The surface this nanobody covers is a patchwork of loops, exposed strand edges and a short helical stretch, with hydrophobic side chains scattered among them. It belongs to a peptidase A2 domain-containing protein from a Verrucomicrobiota bacterium. Every structure and binding effect described here is a computed prediction, and nothing has been measured.

Target sequence: MPNPLHREENGALTVPCSIRDQSARLLVDTGAFVTSFHEALFKSLGIASEPTRVSAHFASGMAKHISAAQINDLKIGDFKVPPEKFGVTALPDFALRQGSTRISGILGMDTLYICHAIIDLDNMNLFLK

Starting nanobody: QVQLQESGGGLVQAGDSLRLSCAASGRTFAYNLMGWFRQAPGKEREFVAASGDFTLLLDSVKGRFTISRNNAKNTVYLQMNSLKPEDTAVYYCVAIVAKPDDDNDGIILLVYWGQGTQVTVSS

Predicted structure:
Amino acid sequence: MPNPLHREENGALTVPCSIRDQSARLLVDTGAFVTSFHEALFKSLGIASEPTRVSAHFASGMAKHISAAQINDLKIGDFKVPPEKFGVTALPDFALRQGSTRISGILGMDTLYICHAIIDLDNMNLFLK
Amino acid sequence: QVQLQESGGGLVQAGDSLRLSCAASGRTFAYNLMGWFRQAPGKEREFVAASGDFTLLLDSVKGRFTISRNNAKNTVYLQMNSLKPEDTAVYYCVAIVAKPDDDNDGIILLVYWGQGTQVTVSS
């Protein structure tokens, strides 16, 4: 199912998503092992998370603990993502800012692989199934 | 096809160091995510470290293990210092690569696992 990609001014690829009908935008990042949402989004939605045994180490030198949350109603564009646990962390501001766009999370390889993603840069589409 | 070959495992004593290597051979791809999982006897496979746009690291190995990468050689390394008996496991390399899809103009994602290398840390 095709979902429109948007190329930001800094070259980043983003895609629309929704959780509990709240619209957001994710960075499509083939350089990220795990899908992670910025914790402020989940706090505003009242979604509980639990600590994991894993931390993310950013180029800034910052380390942030990754929590996990069960999400049953994630949609990327019109595609319904299977219910799964996703990462939750305090993303640093440089990660949240993609050109003039603020993202709410990073769509990583775990989700892209499970959803059999095809990234079509010629037509700017993300195919999921 | 991509093939992963781990090396550098062995039997060591607590407090020793080991450096694991994982070389990817076959086709060269523009995007490689590489990382390490481990599996101790009778336990489920556990994530250890991943090298990408940011580094993911299991908290229990923080300060002891360091992941690094040589992209020219398609090789990822796991430097394991201050080893403990709890680190005893088979260590598996994983690579996730983006490959052009011959049937369309898109890029598909493929996951490859190594055969594993045994690390045994005695008292």

Residues are numbered sequentially along each chain, without an antibody numbering scheme. Each variant is built on the incumbent, the best design so far, and compared with it.

## Variant 1: position 96

Q: What does p.Ile96Phe do in the binder's CDR3?

A: It is predicted to be beneficial, and the variant becomes the incumbent. Isoleucine lies against target Phe33 and Met109. Phenylalanine keeps both and also reaches target Tyr113, so the larger ring probably fills this hydrophobic patch more fully.

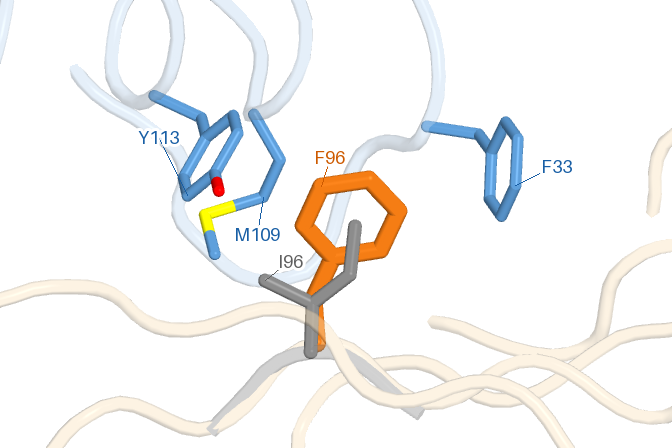
The p.Ile96Phe change beside target Phe33, Met109 and Tyr113, with the old side chain gray, the new one orange and target residues blue. Only one of the repeated predictions is pictured each time, with dashes for its possible hydrogen bonds; only those that persist from model to model count as bonds in the text.

## Variant 2: positions 54 and 56

Q: How do p.Phe54Leu and p.Leu56Met fare together in CDR2?

A: The modelled interface deteriorates sharply. Binder residue 54 gives up target Ala32, Ala56 and Ile106, keeping only Phe58. Binder residue 56 holds on to target Val34 and Val54 but loses Phe33 and Ala56. Thinner hydrophobic packing is a plausible cause, though the two changes cannot be separated here.

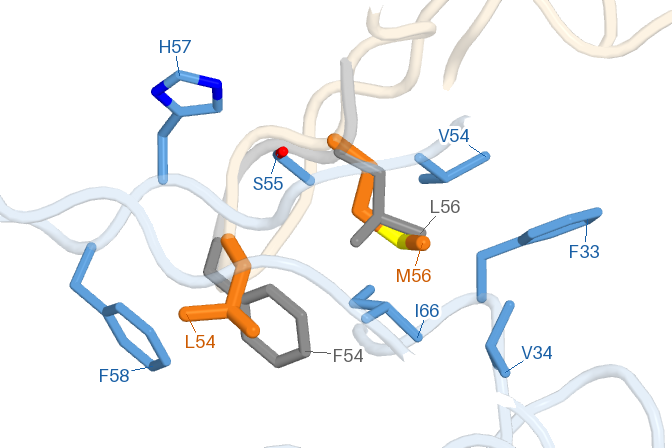
The p.Phe54Leu and p.Leu56Met changes among target Phe33, Val34, Val54 and Phe58.

## Variant 3: positions 110 and 111

Q: What follows from p.Leu110Lys and p.Val111Arg in CDR3?

A: The variant ranks higher, and both changes are carried forward. Before and after, binder residue 110 only grazes target Tyr113, while residue 111 rests against it. Elsewhere, binder Asp105 no longer sits near the like-charged target Asp122. Less repulsion may help, but neither change can be credited alone.

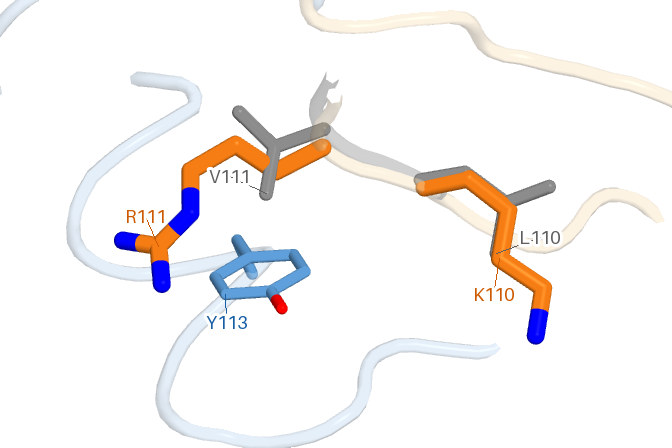
The p.Leu110Lys and p.Val111Arg changes next to target Tyr113.

## Variant 4: position 54

Q: What is the effect of p.Phe54Val in CDR2?

A: It is predicted to be neutral, so the incumbent stays. Valine keeps target Phe58 but loses Ala32 and Ala56, and the salt bridge from binder Glu46 to target Arg53 also disappears. The ring seems dispensable, which suggests that lost bulk at binder position 54 does not by itself explain variant 2.

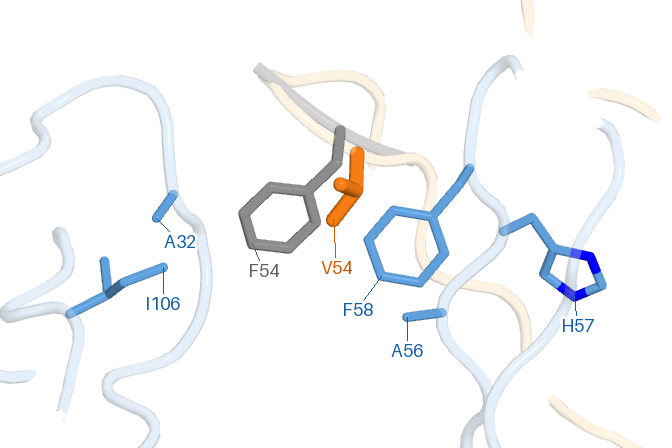
The p.Phe54Val change with target Ala32, Ala56 and Phe58.

## Variant 5: position 33

Q: How does p.Leu33Phe play out in CDR1?

A: This variant ranks lower. The binder's leucine touches target Phe33 and Met109, whereas the new ring finds no stable contact with the target. It may be too bulky to settle in the same space.

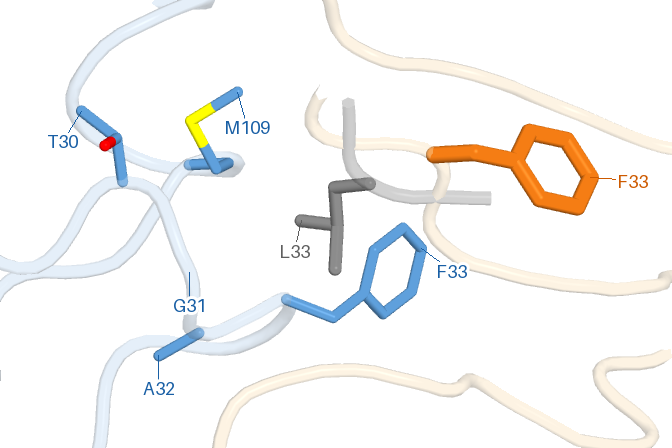
The p.Leu33Phe change near target Gly31, Phe33 and Met109.

## Variant 6: position 50

Q: What happens with p.Ala50Pro in CDR2?

A: The modelled interface deteriorates. Proline lies against target Phe33 as alanine does, and adds a backbone hydrogen bond to it. However, binder Asp53 loses its backbone bond to target Gly31, and binder Phe47 moves from target Val54 to Val34. The rigid proline may shift the loop at a cost the new contacts do not repay.

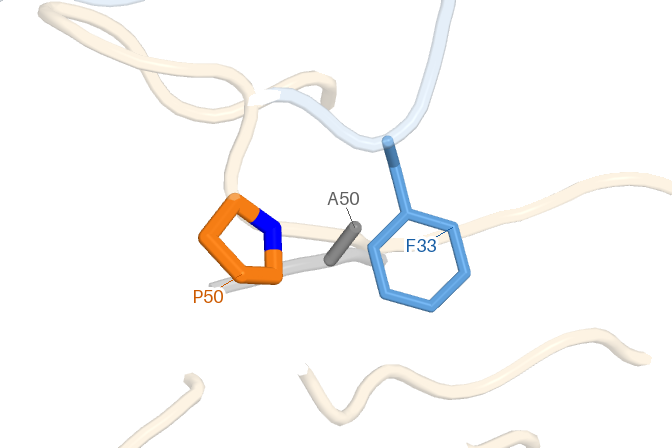
The p.Ala50Pro change beside target Phe33.

## Variant 7: positions 33 and 52

Q: Where does pairing p.Leu33Asp in CDR1 with p.Gly52Phe in CDR2 lead?

A: The pair is predicted to be strongly deleterious. The aspartate loses target Met109 and puts a charge against target Gly31 and Phe33. The new phenylalanine presses on Gly31, which the glycine only brushes, and binder Asp53 loses its backbone bond there. Either a poorly solvated charge or crowding could be responsible.

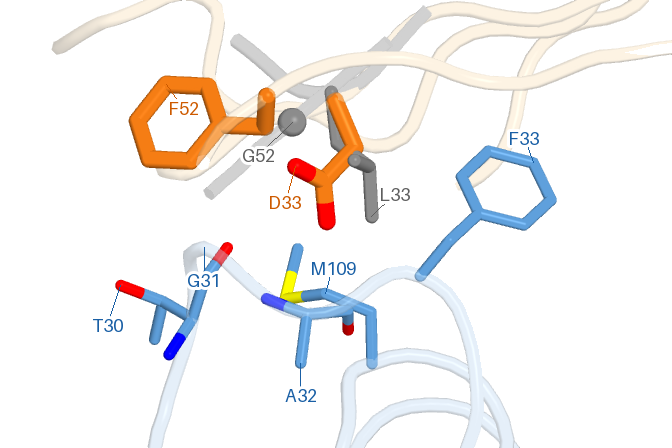
The p.Leu33Asp and p.Gly52Phe changes around target Gly31, Phe33 and Met109.

## Variant 8: positions 59 and 96

Q: What comes of p.Asp59Phe in CDR2 with p.Phe96Tyr in CDR3?

A: The variant ranks far lower. Binder Asp59 hydrogen-bonds to target Ser55 and His65, which a phenylalanine side chain cannot do, although the backbone bond to target Arg53 survives. Binder Tyr96 keeps the partners of Phe96. The lost polar bonds are the likelier cause, but a penalty from the tyrosine hydroxyl remains possible.

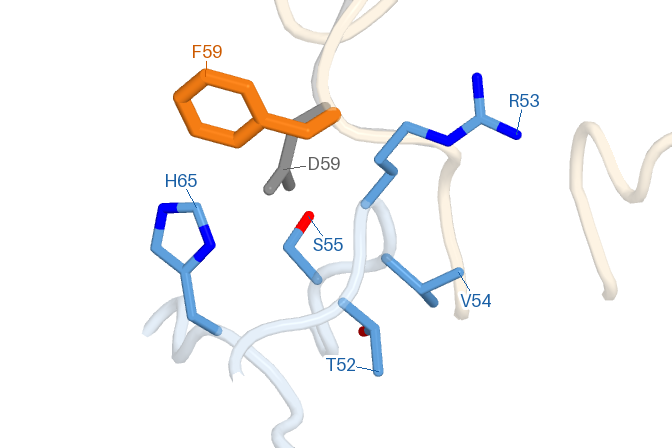
The p.Asp59Phe change with target Arg53, Ser55 and His65.

## Variant 9: position 52

Q: How does p.Gly52Asn fare in CDR2?

A: The modelled interface becomes much worse. Asparagine gains a hydrogen bond to the backbone of target Gly31, but neighbouring binder Asp53 loses both its backbone bond and its packing there. Binder Phe54 also leaves target Ala32. Glycine probably permits a close approach or backbone shape that a side chain disturbs.

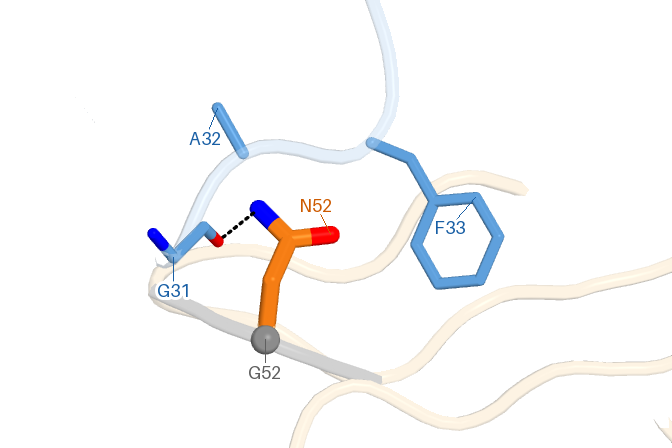
The p.Gly52Asn change beside target Gly31, Ala32 and Phe33.

## Variant 10: positions 52 and 97

Q: What do p.Gly52Ala in CDR2 and p.Val97Phe in CDR3 do together?

A: They are predicted to be deleterious. Binder Ala52 only skims target Gly31 and Phe33, and residue 97 stays marginal to target Met109. Meanwhile, binder Phe54 loses target Ala32 and binder Leu56 loses target Val54. This fits a preference for glycine at binder position 52, though the other change may contribute.

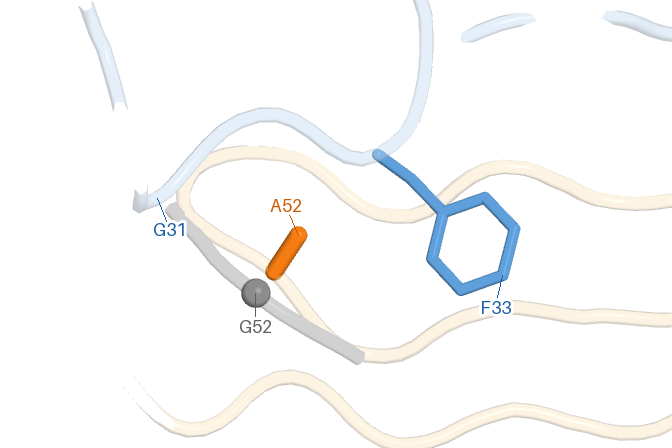
The p.Gly52Ala change near target Gly31 and Phe33.

## Variant 11: positions 33 and 98

Q: What is the result of p.Leu33Trp in CDR1 plus p.Ala98His in CDR3?

A: The ranking falls steeply. Tryptophan loses target Met109 but touches target Ala32 and Phe33 and hydrogen-bonds to the Gly31 backbone. Histidine bonds to target Thr30, where alanine has no lasting contact. Yet the backbone bond from binder Asp53 to Gly31 breaks again, suggesting that the added bulk displaces CDR2.

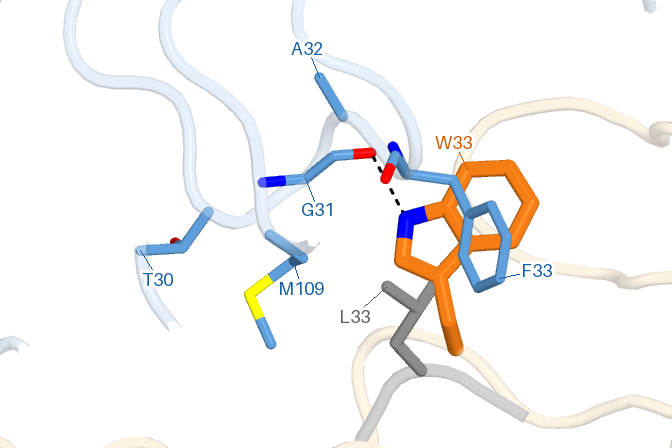
The p.Leu33Trp change with target Gly31, Ala32, Phe33 and Met109.

## Variant 12: position 107

Q: How does p.Ile107Phe affect the design in CDR3?

A: It ranks lower than the incumbent. Both side chains lie against target Leu121, and the backbone bond to target Ile119 persists. Binder Asp105 comes near target Asp122 again, which may add repulsion, but the contacts otherwise leave the decline unexplained.

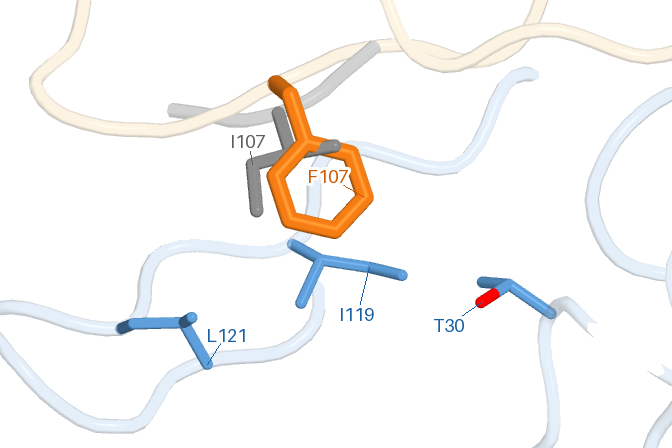
The p.Ile107Phe change beside target Ile119 and Leu121.

## Variant 13: position 59

Q: What does p.Asp59Arg do in CDR2?

A: The change is predicted to be deleterious. Arginine keeps the backbone bond to target Arg53 and adds a hydrogen bond to the backbone of target Thr52. It merely leans on target Ser55 and His65, where aspartate forms hydrogen bonds. Together with variant 8, this suggests that the site suits a short hydrogen-bond acceptor.

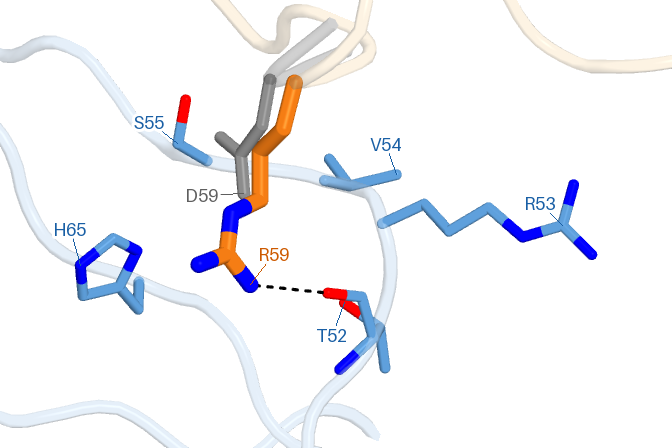
The p.Asp59Arg change among target Thr52, Arg53, Ser55 and His65.

## Variant 14: positions 55 and 96

Q: How do p.Thr55Asp in CDR2 and p.Phe96Ile in CDR3 perform?

A: The modelled interface deteriorates. Binder residue 55 retains its backbone bond to target His57, although binder Lys62 loses touch with that histidine. Restoring binder Ile96 gives up target Tyr113. That mirrors variant 1 and could account for the decline, leaving the aspartate's own effect unknown.

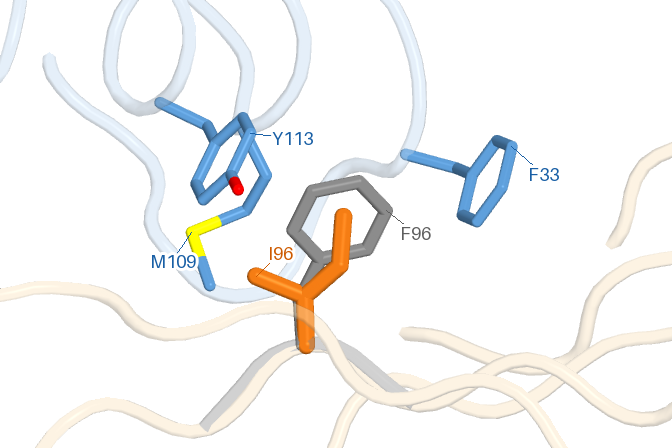
The p.Phe96Ile change with target Phe33, Met109 and Tyr113.

## Variant 15: position 32

Q: What is the outcome of p.Asn32Glu in CDR1?

A: The modelled interface improves, making this the new incumbent. Neither asparagine nor glutamate holds a consistent target contact in this comparison. Binder Phe96 gains target Asp110, while binder Leu56 loses target Val54. These indirect shifts do not clearly explain the gain.

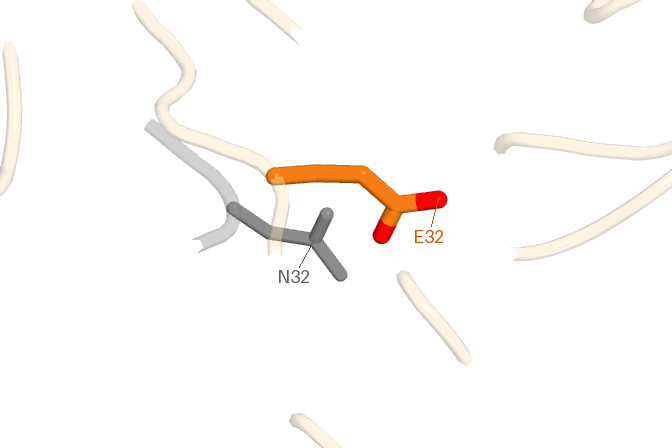
The p.Asn32Glu change, with no target residue close enough to be drawn.

## Variant 16: position 54

Q: What does p.Phe54Tyr bring to CDR2?

A: It is predicted to be neutral and is not kept. Tyrosine retains target Ala56 and Phe58 while trading Ile106 for Ala32. Like the valine in variant 4, it points to a tolerant position that can reach Phe58 with quite different side chains.

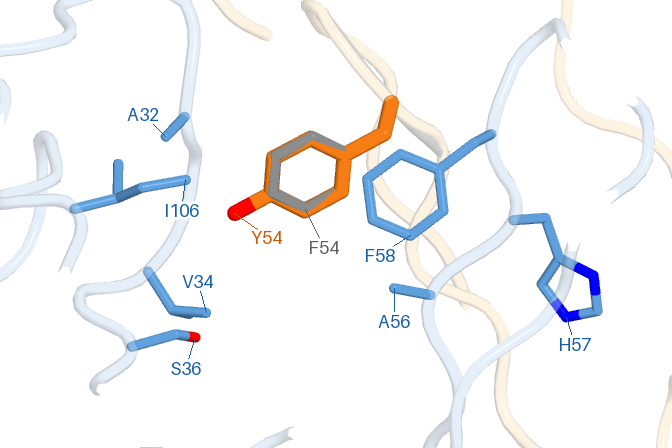
The p.Phe54Tyr change among target Ala32, Ala56, Phe58 and Ile106.

## Variant 17: positions 33 and 109

Q: How does the design respond to p.Leu33Ser in CDR1 and p.Leu109Ala in CDR3?

A: The variant ranks higher, and both changes are kept. Serine stays on target Phe33 but lets go of Gly31, Ala32 and Met109. Binder Ala109 still meets target Met109, Leu112 and Tyr113, just as leucine does. Binder Glu32 now hydrogen-bonds to target Thr30, and binder Leu56 gains target Phe33. Smaller side chains may let the surfaces settle together, though neither change is tested alone.

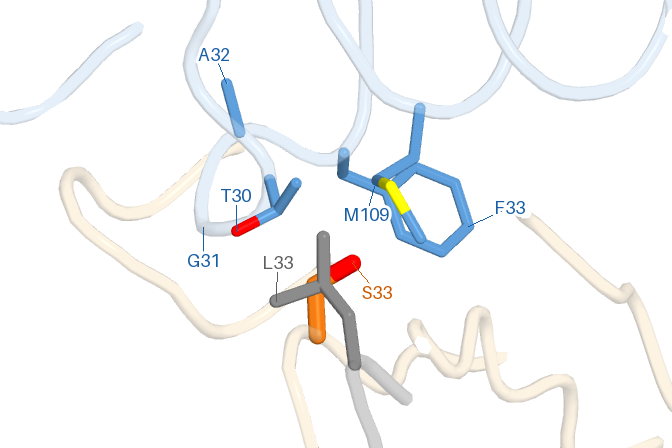
The p.Leu33Ser change near target Thr30, Gly31, Phe33 and Met109.

## What the target wants

Variant 17 is the best design overall and ranks far higher than the start, with a confidently predicted interface. It carries p.Asn32Glu, p.Leu33Ser, p.Ile96Phe, p.Leu109Ala, p.Leu110Lys and p.Val111Arg.

Final nanobody: QVQLQESGGGLVQAGDSLRLSCAASGRTFAYESMGWFRQAPGKEREFVAASGDFTLLLDSVKGRFTISRNNAKNTVYLQMNSLKPEDTAVYYCVAFVAKPDDDNDGIIAKRYWGQGTQVTVSS

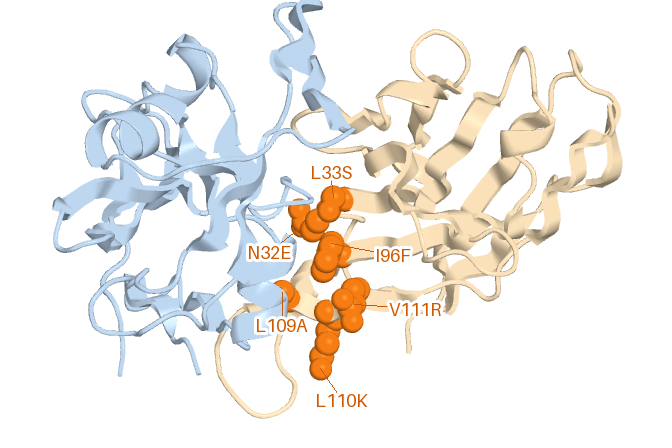
The final complex, with the target pale blue, the binder pale orange and side chains that differ from the start as orange spheres.

The predictions favor hydrophobic cover for target Phe33, Met109 and Tyr113, with phenylalanine at binder position 96 spanning the patch. Binder Phe37, Phe47, Ala50, Leu56 and Val94 also surround Phe33. Small side chains at binder positions 33 and 109 are favored as a pair, as are the basic residues at 110 and 111. Glutamate is preferred to asparagine at binder position 32.

Backbone hydrogen bonds form the other modelled anchor: binder Asp53, Thr55, Leu57, Asp59 and Ile107 pair with target Gly31, His57, Ser55, Arg53 and Ile119, respectively. The predictions favor keeping glycine at binder position 52, alanine at 50, isoleucine at 107 and aspartate at 59, where it can bond to target Ser55. Binder position 54 accepts phenylalanine, tyrosine or valine against target Phe58.

They disfavor large rings at binder position 33, any tested side chain at 52, and phenylalanine or arginine at 59. Every variant that loses the backbone bond between binder Asp53 and target Gly31 ranks lower, even when it gains new contacts nearby.